# Shaping a nanobody against AlpA

The site on the prophage CP4-57 regulatory protein AlpA from Hyphomicrobiales poses a problem of mixed chemistry. Along one helix, nonpolar side chains lie among charged ones, and a nearby loop exposes backbone groups. A binder must cover the greasy surface without stranding the polar groups around it. All structures and binding outcomes here were computed, and none was measured.

Target sequence: MTKTTTRPQDSLIENPIFLTRQDLRDLGIRVSASTLIRWQNAGRFPKAVRLGGCSLAWPRDEVMQWCEDRIEEAQHFKYADF

Starting nanobody: QVQLQESGGGLVAAGGSLRLSCAASGNTSSVKVMGWYRQAPGKERELVASISTLGRTKYADSVKGRFTISRDNAKNTVYLAMASLKPEDTAVYYCAAAALRIDDDSGGKPIITTYWGQGTQVTVSS

Here is the predicted structure of the unmutated complex.
């Protein structure tokens, strides 16, 4: 059953705030599940939450901020010389 | 592949305004930041303004308070509203998009690809 749900608070403009693993791949994060787990355990990627008892999902804003941080690091530091 | 199409450049008197547009097409889901750079003759290309998918903006100090970057996600289009233009703003303005990809083949290292538009001339006359 599909939910066309708005969050009860002031989220009239918000889209769903969680991403599936397929969403991560579509966004360019195409690593294996074991790599995601390793990154999360090392504090190097946002932690998933479990939705509906079965499905893992990642907070969208945290994932997008993580991506922006990676881009800024690449542009900000001397990484271009490596 | 991401393609960027710029429009809106031209000649304007000092104190005037222009709005640049940049439409992105192709595989845009990997793009995380879009922005505008400019290059005046004999100078290095410099960041003017950028906007992330979350709406976070950054501006060069020389344009703060005069330029506004905005994004229309439905059209995959970024705008640069330029007000209070000065002769020193004269340059070719380039749209840029930064895409991020990571896979196991890269050893978990982010690969950043920057796509560039063709550039549009902005000339501010005194």
């Amino acid at each position: 059953m599909t939910k066309t749900t708005t969050r009860p608070q002031d989220s009239l403009i918000e889209n769903p705030i969680f991403l599936t693993r397929q969403d991560l791949r579509d966004l360019g994060i195409r690593v294996s599940a074991s790599t995601l787990i390793r990154w999360q355990n090392a504090g190097r990627f946002p932690k998933a939450v479990r939705l509906g008892g079965c499905s893992l999902a990642w907070p969208r804003d945290e994932v997008m901020q993580w991506c922006e941080d990676r881009i800024e690091e690449a542009q900000h530091f001397k990484y271009a010389d490596f | 592949q991401v393609q960027l199409q710029e429009s809106g450049g031209g000649l304007v008197a000092a104190g005037g305004s222009l709005r640049l547009s940049c439409a992105a097409s192709g595989n845009t889901s990997s793009v995380k930041v879009m922005g505008w750079y400019r290059q005046a003759p004999g100078k290095e290309r410099e960041l003017v303004a950028s906007i992330s998918t979350l709406g976070r903006t950054k501006y060069a100090d020389s344009v703060k308070g005069r330029f506004t970057i905005s994004r229309d996600n439905a059209k995959n289009t970024v705008y640069l509203a330029m007000a209070s233009l000065k002769p020193e703003d004269t340059a070719v303005y380039y749209c840029a998009a930064a895409a991020l990809r990571i896979d196991d083949d890269s050893g978990g290292k982010p690969i950043i690809t920057t796509y560039w538009g063709q550039g549009t001339q902005v000339t501010v006359s005194s």

Residues are numbered sequentially along each chain, without an antibody scheme. Each design was built on and compared with the reference, the best design up to that point. Mutations always refer to the nanobody.

## The target helix and its flanks

The first design carried I112→D in CDR3, where isoleucine had rested against AlpA's I71. Predicted affinity was essentially unchanged, so the starting nanobody remained the reference. Aspartate hydrogen-bonded to the target's H76, perhaps offsetting the lost nonpolar contact.

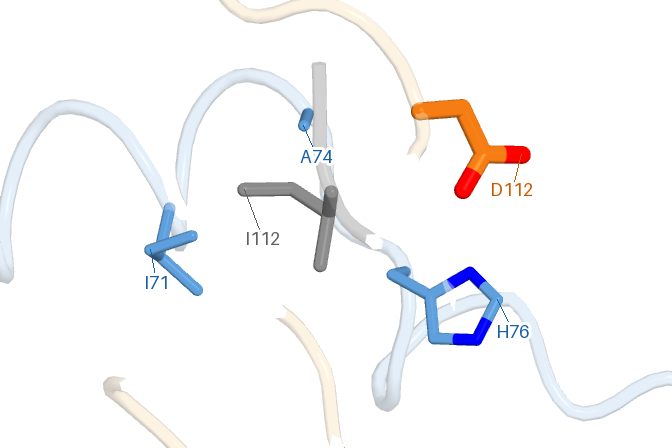
I112→D near target I71, A74 and H76, with the old side chain gray, the new one orange and target residues blue. Dashes in these pictures mark polar contacts in a single prediction; the discussion ignores those that don't recur across predictions.

Next came S30→A in CDR1 and S52→F in CDR2. S30 had grazed the target's D26 and L27, and S52 had hydrogen-bonded to its E68. Computed binding went up, and this design became the reference. A30 stayed peripheral, while F52 lay against AlpA's E68 and E72. The ring may have covered the glutamates' hydrocarbon stems, though neither mutation was tested alone.

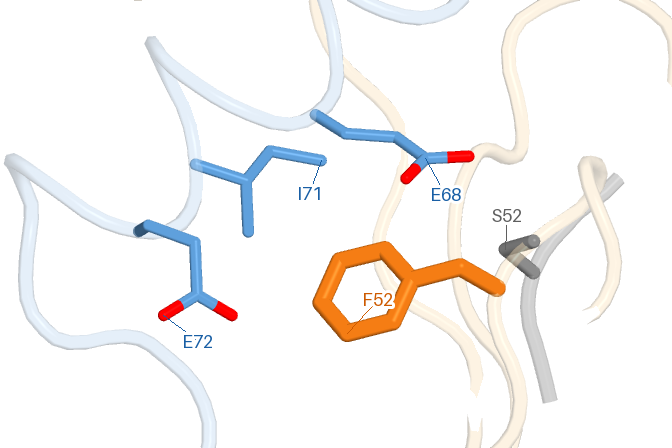
S52→F beside target E68, I71 and E72.

K58→L removed a CDR2 salt bridge to AlpA's E72, and T114→R replaced a CDR3 residue with no steady partner. The pair was predicted to diminish binding. L58 made no lasting contact, while R114 reached the target's F77 and Y79 backbone. Those gains may have been worth less than the bridge.

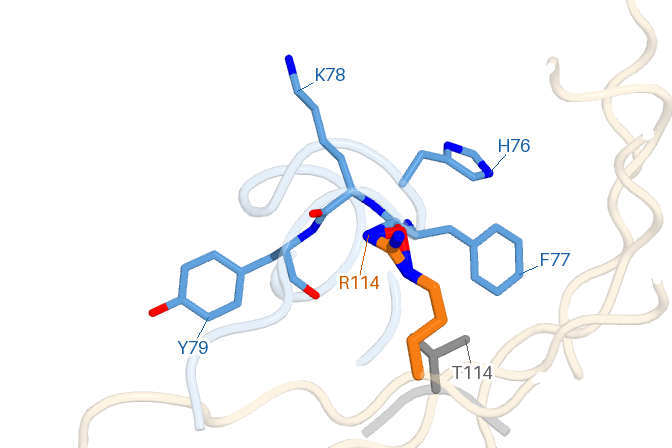
T114→R beside target H76, F77, K78 and Y79.

R56→K altered a CDR2 arginine that had paired with the target's E68 and E72. Computed binding held level, and the reference was kept. Lysine retained the E72 bridge, and the nanobody's Y37, A96 and A98 met AlpA's F82. Either positive side chain seemed adequate here.

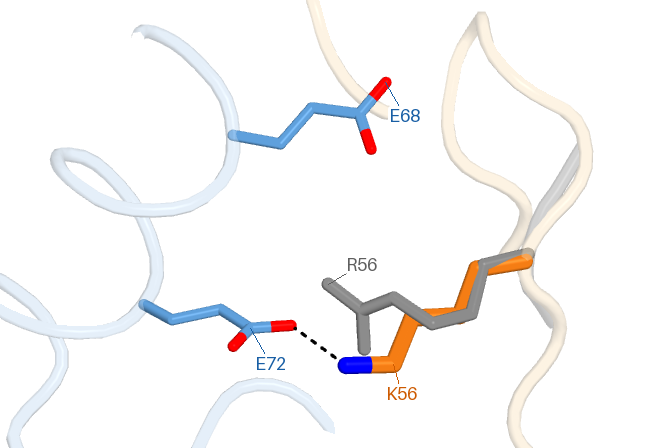
R56→K near target E68 and E72.

S29→N and F52→R changed a serine bonded to AlpA's D26 backbone and the ring lying on its E68 and E72. The modelled interface deteriorated. R52 formed salt bridges with those glutamates, but N29 lost the hydrogen bond, the pose shifted, and the nanobody's R56 let go of E68. The new charge pairs may have come at the expense of the overall fit.

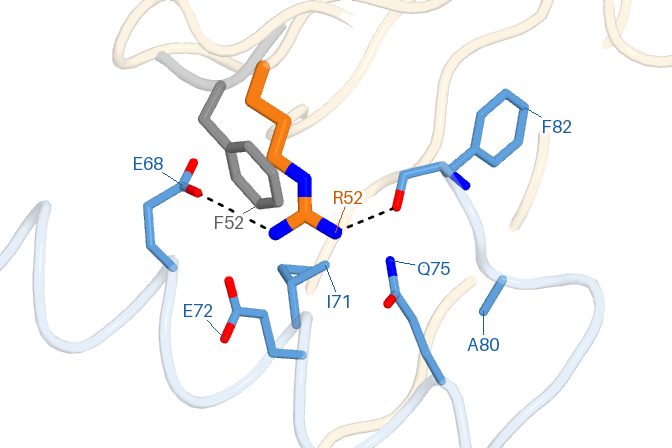
F52→R among target E68, I71, E72, Q75, A80 and F82.

## The tryptophan patch and the helix face

In CDR3, I102→E was combined with G108→K. I102 had leaned on the target's W39 and W66 while bonding backbone to backbone with its G28 and R30; G108 had skimmed W39. Predicted affinity decreased. E102 kept the backbone bonds and paired with AlpA's R70 but lost W39, while K108 only brushed R70. A carboxylate probably paid a high price for shedding water beside the tryptophans, although the lysine may have contributed.

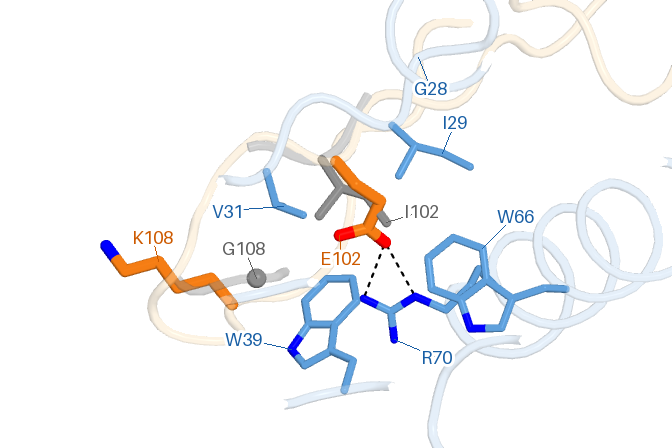
I102→E and G108→K near target W39, W66 and R70.

T53→L, K58→W and I112→H replaced residues touching AlpA's M64, E72 and I71, respectively. Computed binding went down sharply. L53 still met M64 and H112 touched the target's I71 and A74, but W58 found no stable partner. The missing salt bridge was again a suspect, though the blame could not be divided.

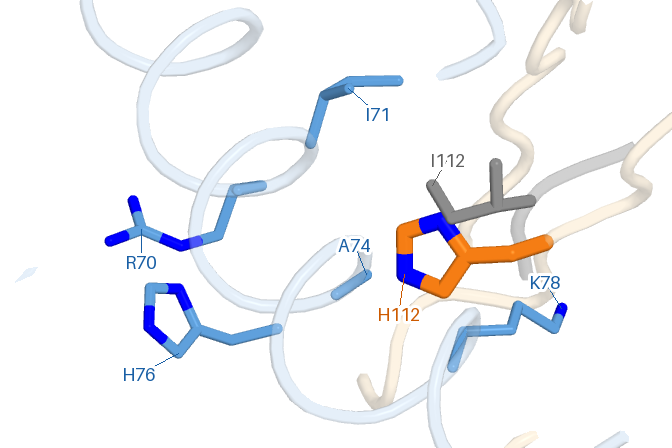
I112→H near target R70, I71 and A74.

S29→T was paired with L54→Y. The serine had bonded to the target's D26 backbone, and the CDR2 leucine had fitted against its M64, Q65 and E68, with a backbone hydrogen bond to E68. The design was expected to be a weaker binder. T29 preserved its bond, whereas Y54 bonded to AlpA's D61 and lost Q65 and E68, suggesting that the ring fitted this stretch less well.

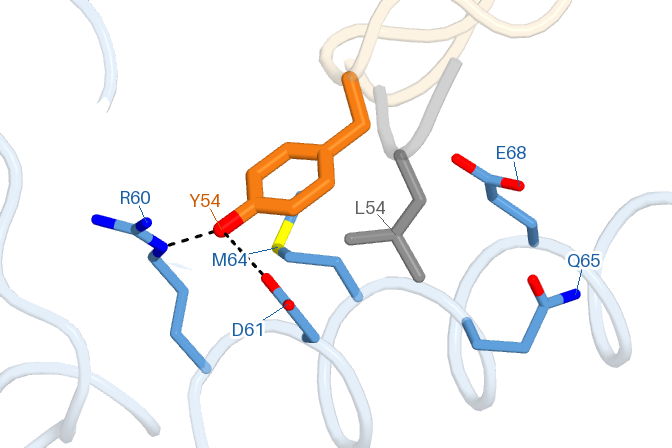
L54→Y beside target D61, M64, Q65 and E68.

## Between the target's loop and helix

K32→H changed a CDR1 lysine that had bonded to AlpA's L27 backbone and lain along its M64, C67 and I71. This single mutation was predicted to boost binding and entered the reference. Histidine kept those contacts and also nestled against L27, while the nanobody's S29 and A30 engaged the target's D26 more closely. A compact, largely uncharged ring probably suited these nonpolar surroundings better than lysine.

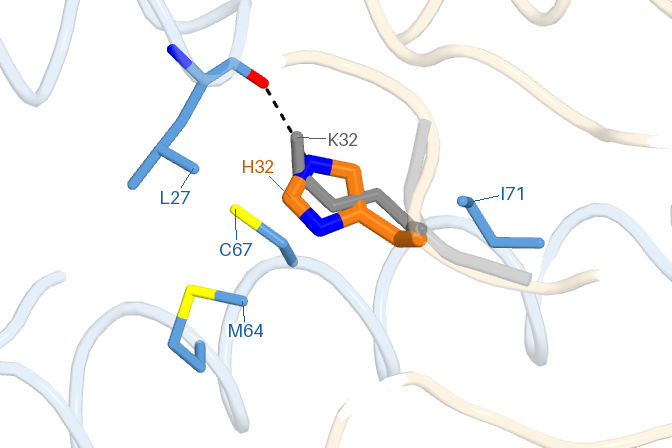
K32→H among target L27, M64, C67 and I71.

F52→M and I102→V replaced the ring on AlpA's E68 and the isoleucine on its W39 and W66. Predicted affinity hardly moved, and the reference stood. M52 covered the target's E68 and E72, and V102 kept the tryptophans and backbone bonds while adding its I29. Both positions seemed to tolerate a nonpolar substitute.

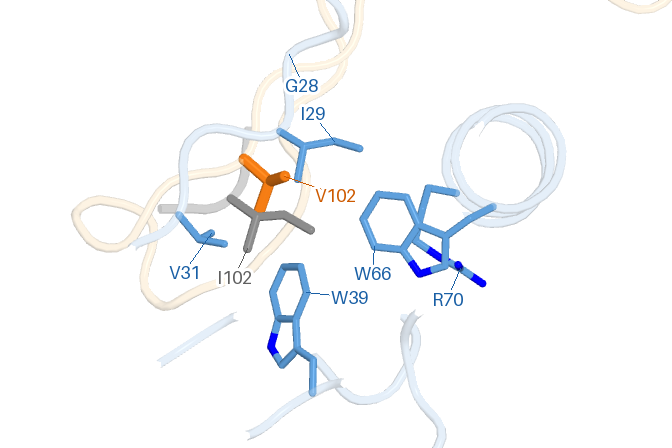
I102→V near target I29, W39 and W66.

The next design combined A30→S, V33→I and G35→R in CDR1. A30 had contacted the target's D26 backbone and L27, V33 had touched its I71, and G35 had lacked a steady partner. The modelled interface improved, and all three mutations were carried forward. The restored S30 kept L27, I33 spanned AlpA's I71 and E72, and R35 paired with E72 and hydrogen-bonded to its Q75, while the nanobody's R56 released E72. The arginine's new reach was a plausible cause, but it was not isolated.

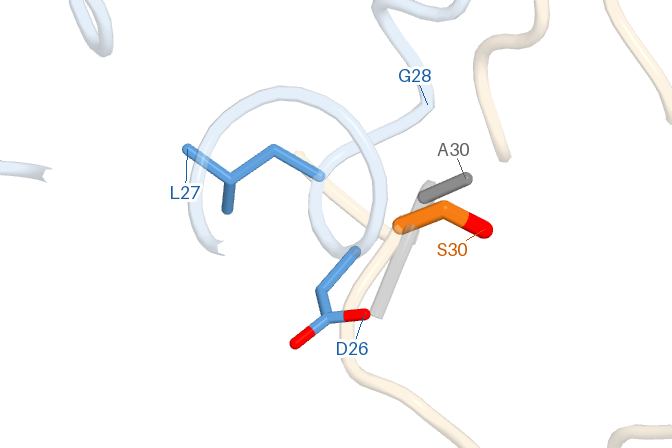
A30→S beside target D26, L27 and G28.

I112→Y put a ring where isoleucine had by then been touching AlpA's I71, A74 and Q75. Computed binding went down. Tyrosine exchanged Q75 for the target's R70, and the nanobody's A98, D104 and P110 each lost an interaction. Since the small aspartate had been tolerated earlier, bulk that unsettled CDR3 was a likely explanation.

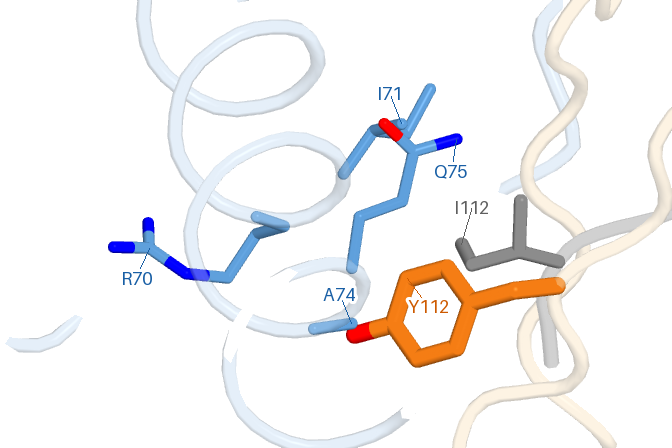
I112→Y beside target R70, I71, A74 and Q75.

H32→Y and I102→V changed the histidine against AlpA's L27, C67 and I71 and the isoleucine against its W39 and W66. The design was expected to bind about as well as the reference and was not adopted. Y32 kept the bond to the L27 backbone and reached the target's M64; V102 traded W66 for its I29 and V31. Position 32 apparently had room for a larger ring.

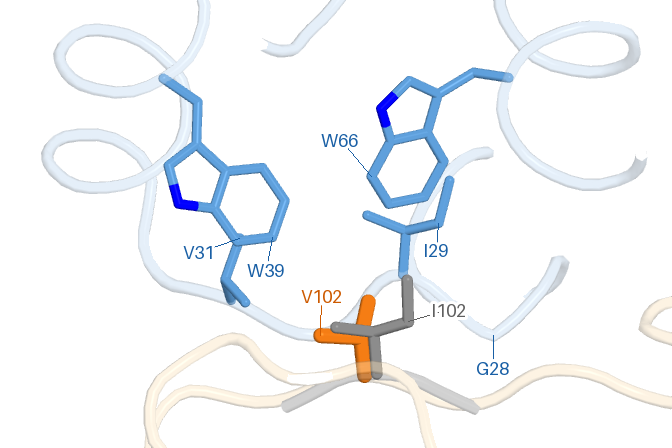
I102→V among target I29, V31, W39 and W66.

H32→Y was then combined with I33→Y and D104→Y. Beside the histidine, I33 had covered AlpA's I71 and E72, while D104 in CDR3 had hydrogen-bonded to its S32 and T35. Predicted affinity decreased greatly. The complex could not be modelled reliably, so no contacts could be read. Because Y32 had been tolerated before, crowding at 33 or loss of the aspartate's bonds seemed more likely causes.

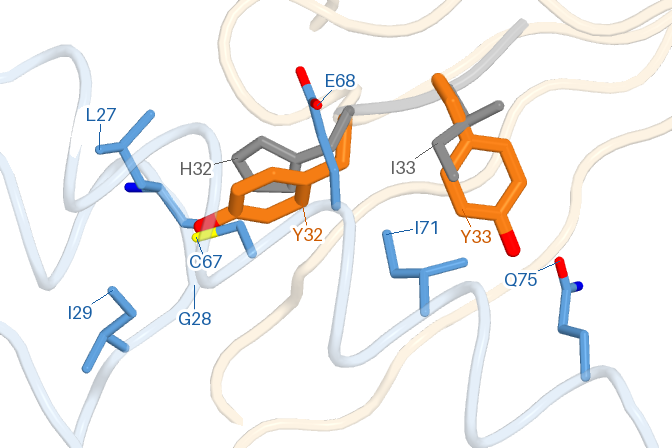
H32→Y and I33→Y laid onto the reference pose, near target L27, C67 and I71.

## The rim and the nonpolar center

S29→D and S30→T altered serines that had bonded to the target's D26 backbone and touched its L27, respectively. Computed binding stayed about the same, leaving the reference in place. T30 kept L27, while D29 lost the bond and sat near the like-charged D26. The contacts did not explain why this cost so little.

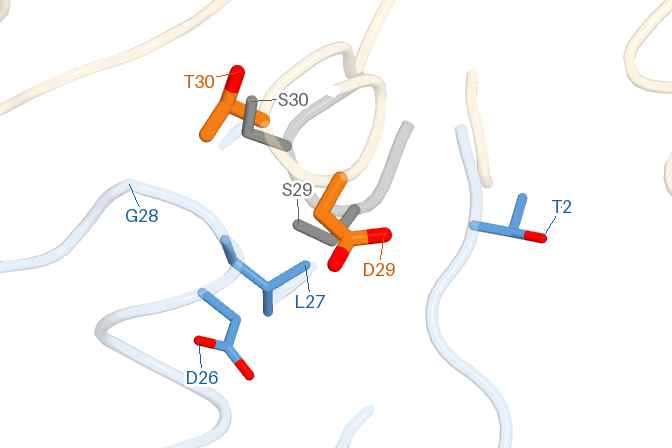
S29→D and S30→T near target D26, L27 and G28.

H32→K, R101→Q and G108→W replaced the histidine between AlpA's L27 and I71, along with CDR3 residues that had grazed its G28 and W39. Together they were predicted to diminish binding. Q101 remained marginal, and W108 spread over the target's W39, R44, W66 and R70, but K32 lost the close fit against L27. Undoing the earlier histidine gain probably contributed.

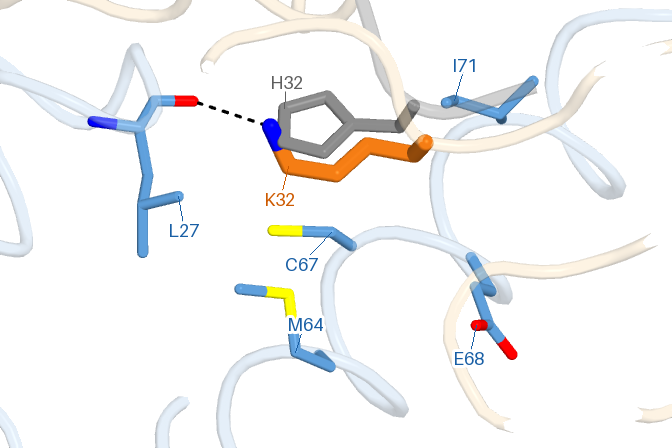
H32→K among target L27, M64, C67 and I71.

L54→F, K58→Y and L100→Q came together. L54 had covered the target's D61, M64, Q65 and E68, K58 had paired with its E72, and L100 in CDR3 had rested on its C67 and I71. The modelled interface deteriorated severely. F54 lost Q65, Y58 had no steady partner, Q100 lost C67, and the nanobody's R35 parted from E72. Nonpolar cover and charge pairing probably suffered together.

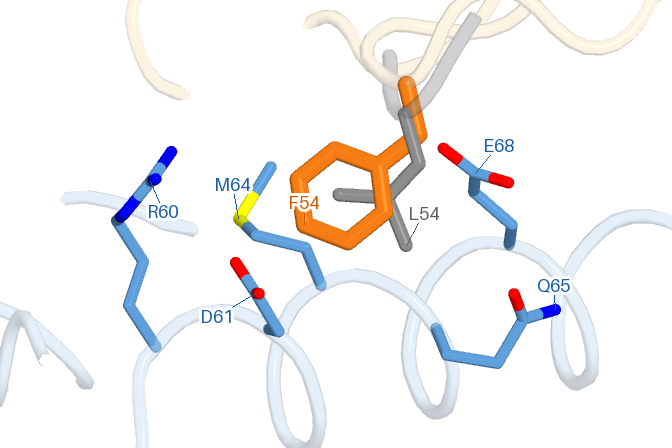
L54→F beside target D61, M64, Q65 and E68.

L100→T and D103→K changed the leucine on AlpA's C67 and I71 and an aspartate lying against its R30. The design was expected to be a much weaker binder. T100 lost C67, K103 only skimmed R30, and the bridge from the nanobody's R35 to target E72 disappeared. A shorter, polar residue at the center and a positive charge near arginine could both have hurt.

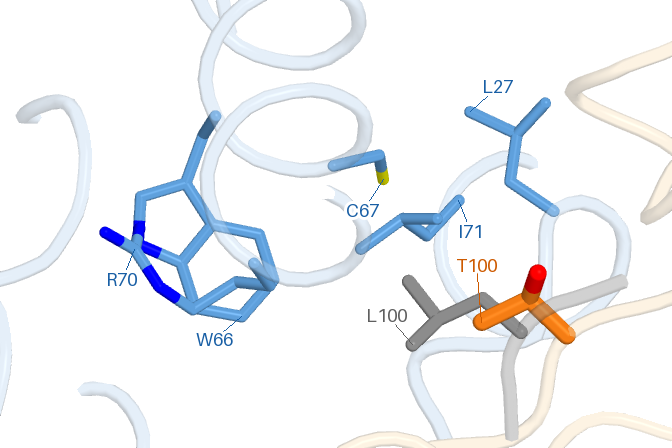
L100→T near target C67, R70 and I71.

## What the site asks of a binder

The best design was the one that introduced A30→S, V33→I and G35→R. It differed from the start by K32→H, V33→I, G35→R and S52→F, and its predicted binding was far stronger, with a confidently modelled interface.

Final nanobody: QVQLQESGGGLVAAGGSLRLSCAASGNTSSVHIMRWYRQAPGKERELVASIFTLGRTKYADSVKGRFTISRDNAKNTVYLAMASLKPEDTAVYYCAAAALRIDDDSGGKPIITTYWGQGTQVTVSS

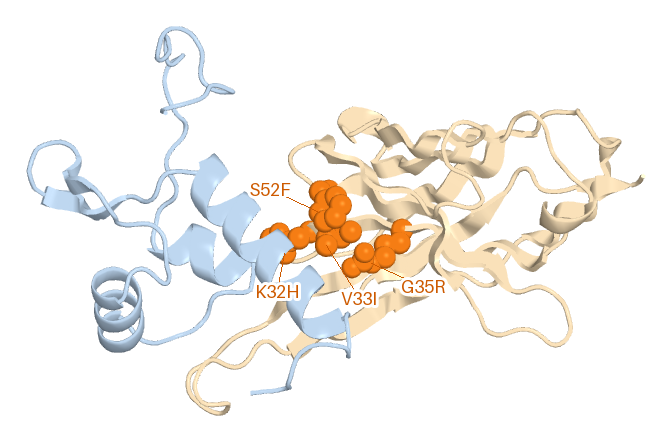
The final complex, with the target pale blue, the nanobody pale orange and side chains that differ from the start as orange spheres.

The predictions favored nonpolar cover over AlpA's M64, C67 and I71, supplied by the nanobody's I33, L54 and L100, with a ring at 32 bonding to the target's L27 backbone. They favored phenylalanine or methionine at binder position 52, and R35 and K58 facing the target's E72. In CDR3, they favored isoleucine or valine at 102 by the tryptophans, and keeping D103 and D104 against the target's R30 to T35 stretch.

Designs fared worse in the predictions with rings at 54 or 112, charge at 52 or 102, polar residues at 100, or no lysine at 58. Of these, only tyrosine at 112 was tested alone, so the other cautions remained inferences from combined mutations.